Interviewer: The target is bacterial methylmalonyl-CoA mutase: MGKDRRKEKMKVLMARFSLDGHDRGLLSIMSSFRDAGIEVVYIYFSDPKELAKVAEEEDADVIGLTSSMGQHLYIASTLLKVLNERRINAPVIIGGVIPTRDVPELLDMGIKKVFGPGSAPRDAVDFIYGLSI

The starting nanobody, numbered sequentially along its chain like the target, is: EVQLLESGGGEVQPGGSLRLSCAASGFTFSSSMLSWYRQAPGKQREWVSVILTGGITLYAESVKGRFTISRDNAKNTLYLQMSSLRAEDTAVYYCAKNERGNAFKPAYWGQGTLVTVKP

Designer: All structures and changes in binding described here are computed, not measured.

Interviewer: If phenylalanine 104 to asparagine goes into the binder's CDR3, is the complex more or less stable?

Designer: Much less stable, by prediction. The phenylalanine lies against the target's Leu80, Lys81 and Asn84. With asparagine, no reliable binding arrangement emerges, perhaps because a small polar amide cannot replace that broad nonpolar ring.

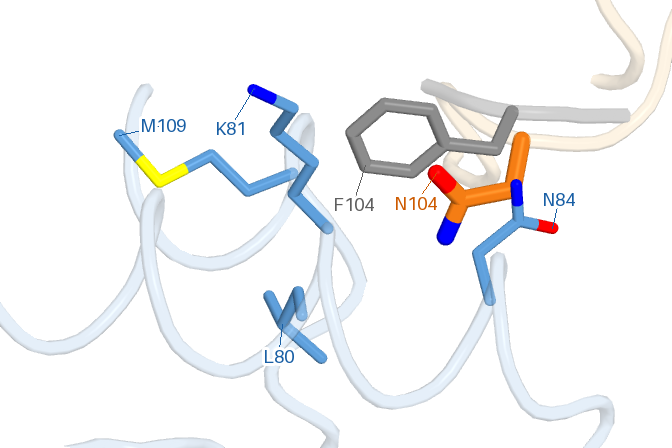
Phenylalanine 104 to asparagine is overlaid on the earlier pose, with the old side chain gray, the new one orange, and target Leu80, Lys81, Asn84 and Met109 blue. Dashes in these pictures mark polar contacts in a single prediction; the text counts only contacts that most of the models share.

Interviewer: Does alanine 103 to leucine, next door, leave binding intact?

Designer: Yes, and predicted binding improves. Leucine keeps alanine's packing and backbone hydrogen bond with target Met109 and also reaches Leu80, probably burying more hydrophobic surface. Other contacts rearrange, with gains at target Lys81 and a hydrogen bond to Asp108 lost. This becomes the parent sequence.

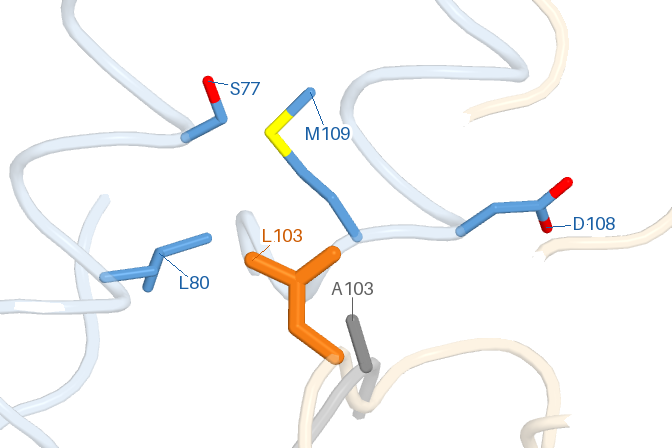
Alanine 103 to leucine is shown with target Ser77, Leu80, Asp108 and Met109.

Interviewer: Does a variant with leucine 52 to lysine in CDR2 and phenylalanine 104 to isoleucine gain or lose affinity?

Designer: It loses a great deal of predicted affinity. Binder Leu52 normally meets target Glu105 and Met109, while binder Phe104 covers Lys81 and Asn84. The variant cannot be placed with confidence, and neither substitution can be blamed alone.

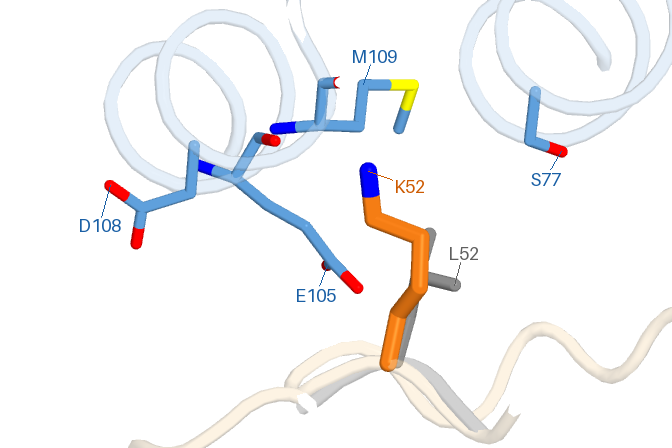
Leucine 52 to lysine is overlaid on the earlier pose beside target Ser77, Glu105, Asp108 and Met109.

Interviewer: Tell me what glycine 55 to leucine, in CDR2, does to affinity.

Designer: It lowers it in the model. Either residue only grazes target Glu105, but target Met109 loses its contact with binder Met33 and its hydrogen bond with binder Leu103. Glycine may allow a loop shape that leucine disturbs.

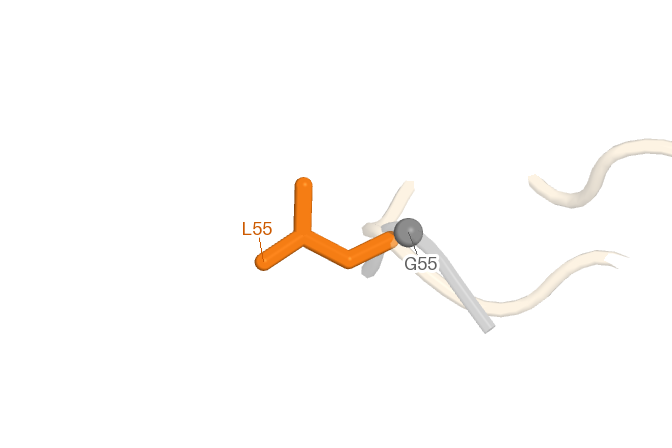
Glycine 55 to leucine is shown with no target residue close enough to draw.

Interviewer: Which binds more tightly, the leucine 52 to valine variant or the parent sequence?

Designer: The parent sequence is predicted to. Valine still touches target Glu105, but both it and binder Met33 lose Met109. The shorter side chain seems unable to reach that hydrophobic partner.

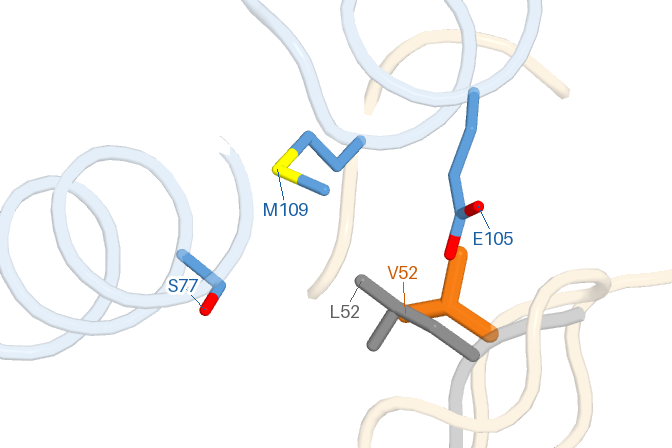
Leucine 52 to valine is shown with target Ser77, Glu105 and Met109.

Interviewer: With leucine 103 to isoleucine and phenylalanine 104 to tryptophan, is the complex more or less stable?

Designer: Far less stable, as computed. The parent's CDR3 pair covers target Leu80, Lys81, Asn84 and Met109, whereas the variant finds no convincing fit. Both replacements are hydrophobic, so shape may be the difficulty, though their effects cannot be separated.

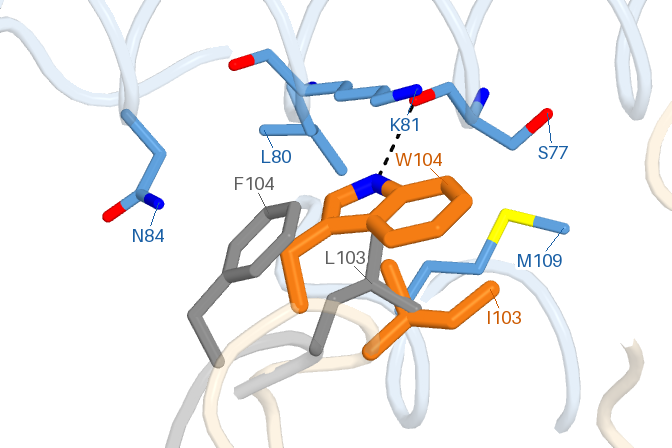
Leucine 103 to isoleucine and phenylalanine 104 to tryptophan appear with target Ser77, Leu80, Lys81, Asn84 and Met109.

Interviewer: Does arginine 100 to leucine, in CDR3, leave binding intact?

Designer: No, it impairs predicted binding. Arginine rests against target Asp108 and forms a salt bridge with it. Leucine keeps the contact but has no charge, which probably accounts for the loss.

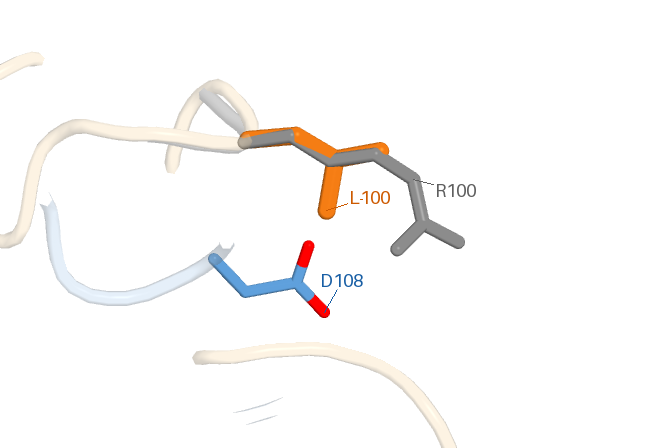
Arginine 100 to leucine is shown with target Asp108.

Interviewer: Does the leucine 52 to histidine variant gain or lose affinity?

Designer: It loses heavily in the prediction. Histidine retains both target partners, Glu105 and Met109, and adds a hydrogen bond to Glu105, while binder Met33 loses Met109. A polar ring may suit methionine poorly, but the contacts hardly explain so large a drop.

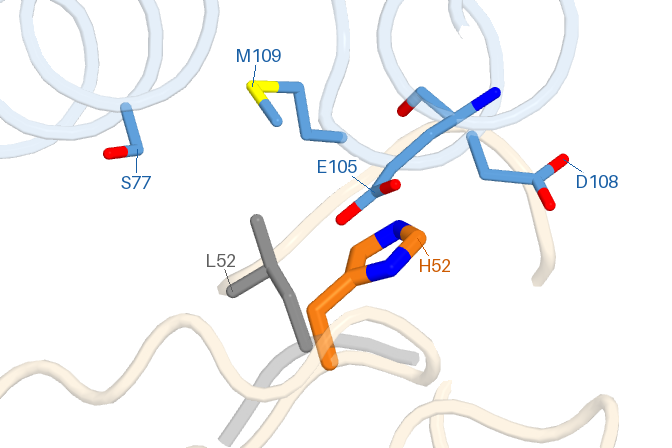
Leucine 52 to histidine is shown with target Ser77, Glu105, Asp108 and Met109.

Interviewer: What do arginine 100 to histidine and glycine 101 to leucine together do to affinity?

Designer: They lower the computed affinity. The parent holds target Asp108 through the arginine's salt bridge and the glycine's backbone. The variant sits differently, its histidine brushing target Glu58 and its leucine meeting Val41, Ile43 and the backbone of Tyr42. Those contacts apparently do not compensate.

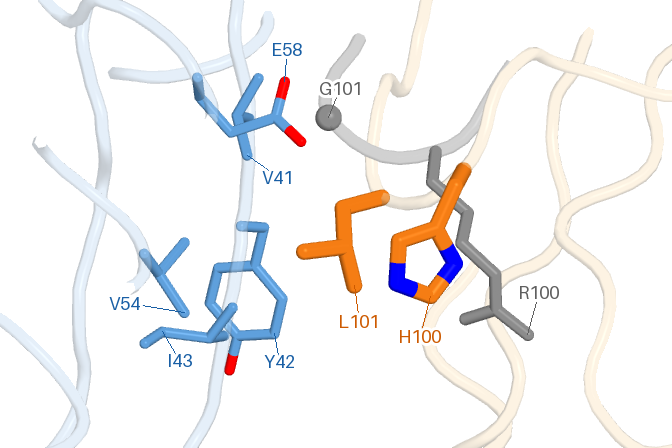
Arginine 100 to histidine and glycine 101 to leucine appear with the old binder overlaid on the new pose, near target Val41, Tyr42, Ile43, Val54 and Glu58.

Interviewer: Compare asparagine 102 to valine, in CDR3, with the parent sequence: which binds more tightly?

Designer: The parent sequence, by a wide predicted margin. Asparagine makes a backbone-to-backbone hydrogen bond with target Asp108, and with valine the binder has no dependable placement. Branching close to the backbone may disfavor the necessary loop shape.

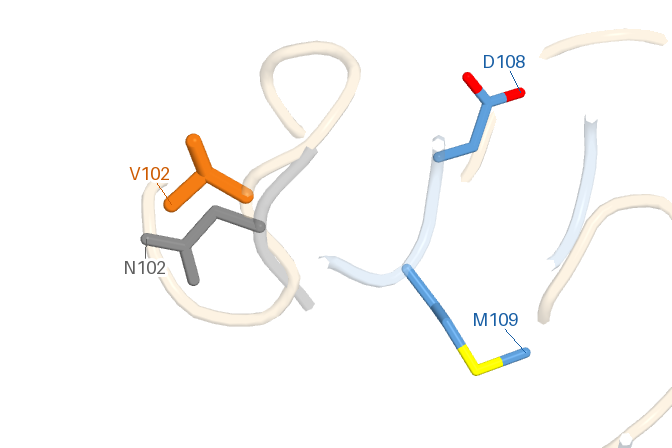
Asparagine 102 to valine is shown with target Asp108 and Met109.

Interviewer: If leucine 103 to proline goes in, is the complex more or less stable?

Designer: About equally stable in the model, so leucine stays. Proline still touches target Met109, but loses Leu80 and the backbone hydrogen bond, and binder Asn102 loses its bond to Asp108. Binder Phe104 regains Leu80, though that only partly explains the tie.

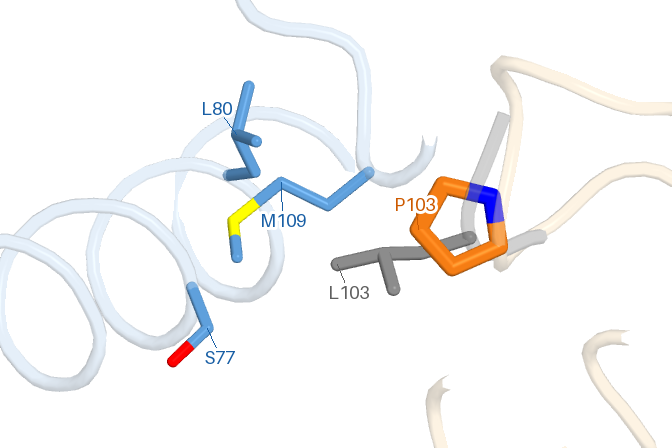
Leucine 103 to proline is shown with target Ser77, Leu80 and Met109.

Interviewer: Does glycine 54 to glutamate, in CDR2, leave binding intact?

Designer: No, it is predicted to impair it severely. Glycine's backbone hydrogen bond to target Glu105 disappears. Glutamate lies against Leu73 and Glu105, bringing two negative charges together, and they probably repel.

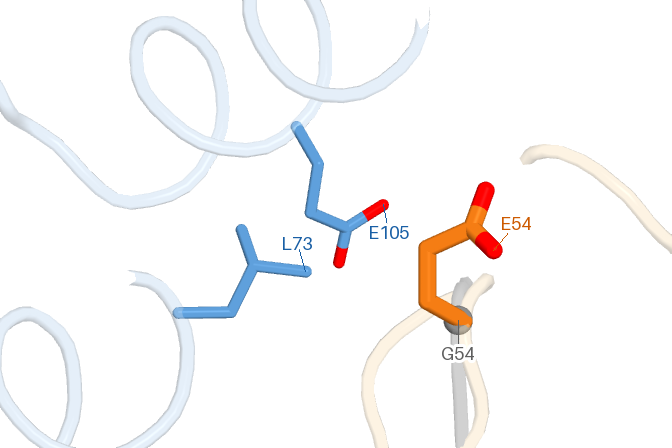
Glycine 54 to glutamate is shown with target Leu73 and Glu105.

Interviewer: With asparagine 102 to serine and proline 106 to alanine in CDR3, does the binder gain or lose affinity?

Designer: It gains predicted affinity, and both substitutions enter the parent sequence. Serine keeps the backbone bond to target Asp108, and neither residue at 106 makes lasting target contact. The contacts do not explain the gain or show which substitution matters.

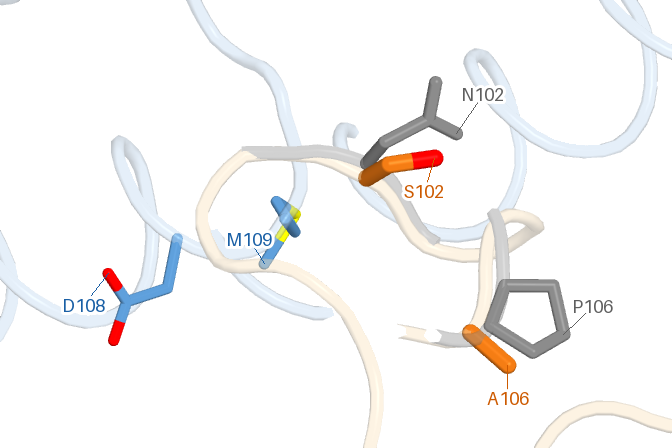
Asparagine 102 to serine and proline 106 to alanine appear with target Asp108 and Met109.

Interviewer: Tell me what isoleucine 56 to arginine, in CDR2, does to affinity.

Designer: It is expected to lower it. Isoleucine sits against target Leu73, and arginine touches Tyr74 as well. Placing a charge on this largely nonpolar patch may cost more than the extra contact returns.

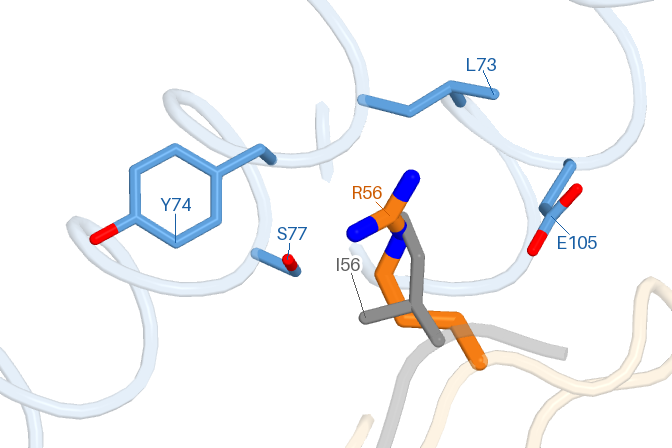
Isoleucine 56 to arginine is shown with target Leu73, Tyr74, Ser77 and Glu105.

Interviewer: Which binds more tightly, the leucine 103 to methionine variant or the parent sequence?

Designer: The variant is predicted to, and it becomes the parent sequence. Methionine keeps target Leu80 and Met109 and adds Ser77. Its longer, flexible side chain plausibly fits better between the helices.

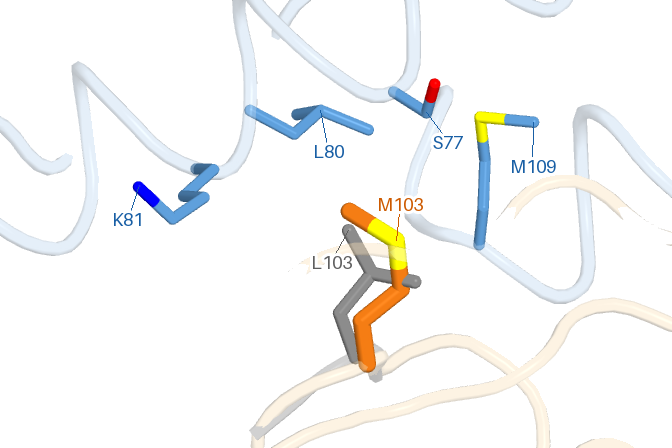
Leucine 103 to methionine is shown with target Ser77, Leu80, Lys81 and Met109.

Interviewer: Does methionine 103 to alanine make the complex more or less stable?

Designer: Much less stable, as modelled. Alanine keeps target Met109 but loses Ser77 and Leu80. The binder shifts, gaining hydrogen bonds to target Asp108 and Met109 while its Arg100 salt bridge breaks. The new bonds seem a poor exchange for what is lost.

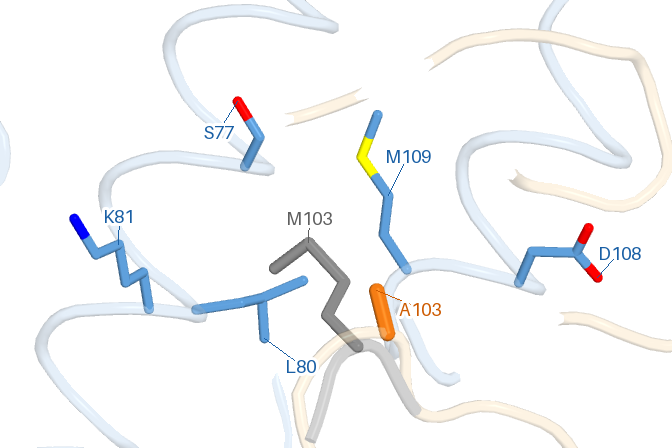
Methionine 103 to alanine is shown with target Ser77, Leu80, Lys81, Asp108 and Met109.

Interviewer: Do asparagine 98 to alanine and methionine 103 to leucine, both in CDR3, leave binding intact?

Designer: No, predicted binding weakens. Position 98 has no persistent target contact either way. Leucine gains a backbone bond to target Met109 but loses Leu80, and binder Gly54 loses its bond to Glu105. This fits the earlier preference for methionine, although the alanine may contribute.

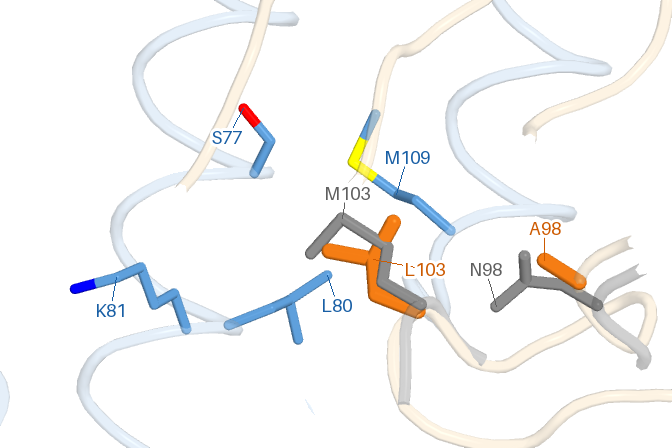
Asparagine 98 to alanine and methionine 103 to leucine appear with target Ser77, Leu80, Lys81 and Met109.

Interviewer: Does the phenylalanine 104 to tyrosine variant gain or lose affinity?

Designer: It loses affinity in the prediction. Tyrosine keeps target Lys81 and Asn84 but gives up Leu80, perhaps because accommodating its hydroxyl moves the ring.

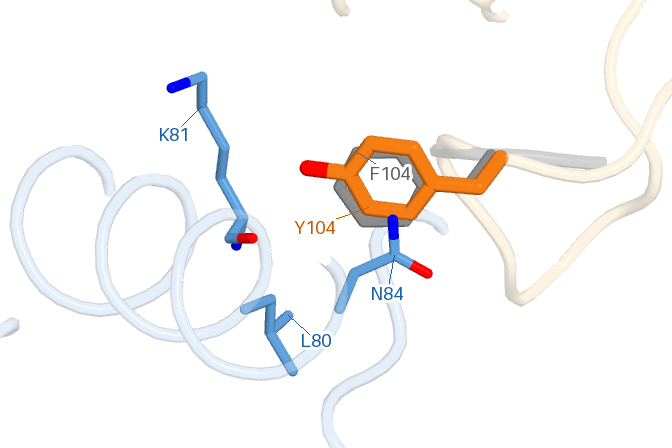
Phenylalanine 104 to tyrosine is shown with target Leu80, Lys81 and Asn84.

Interviewer: Which design is best overall?

Designer: The one carrying asparagine 102 to serine, alanine 103 to methionine and proline 106 to alanine. It has a confidently modelled interface and is predicted to bind far better than the start: EVQLLESGGGEVQPGGSLRLSCAASGFTFSSSMLSWYRQAPGKQREWVSVILTGGITLYAESVKGRFTISRDNAKNTLYLQMSSLRAEDTAVYYCAKNERGSMFKAAYWGQGTLVTVKP

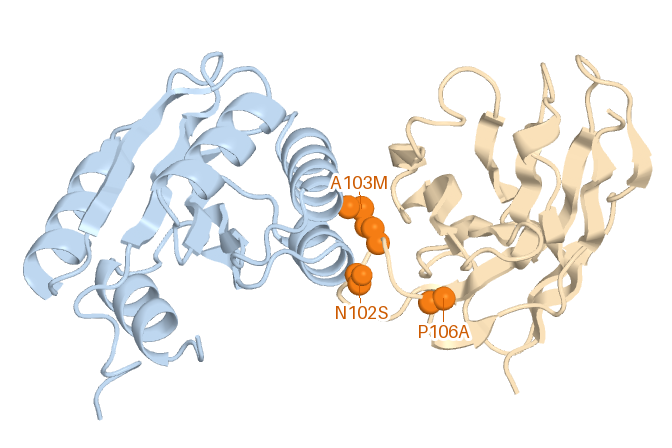
The whole final complex shows the target in pale blue, the binder in pale orange and side chains that differ from the start as orange spheres.

Interviewer: What does this target want from a binder?

Designer: The predictions favor well-fitted nonpolar side chains. In CDR3, that means methionine at 103 across target Ser77, Leu80 and Met109, and phenylalanine at 104 against Leu80, Lys81 and Asn84. In CDR2, it means leucine at 52 reaching target Met109 and isoleucine at 56 on Leu73.

Around these, they favor binder Arg100 and the backbone of 101 and 102 holding target Asp108, serine at 102 together with alanine at 106, and glycines at 54 and 55. They disfavor negative charge beside target Glu105, valine or histidine at binder position 52, arginine at 56, valine at 102, alanine at 103 and added polarity at 104.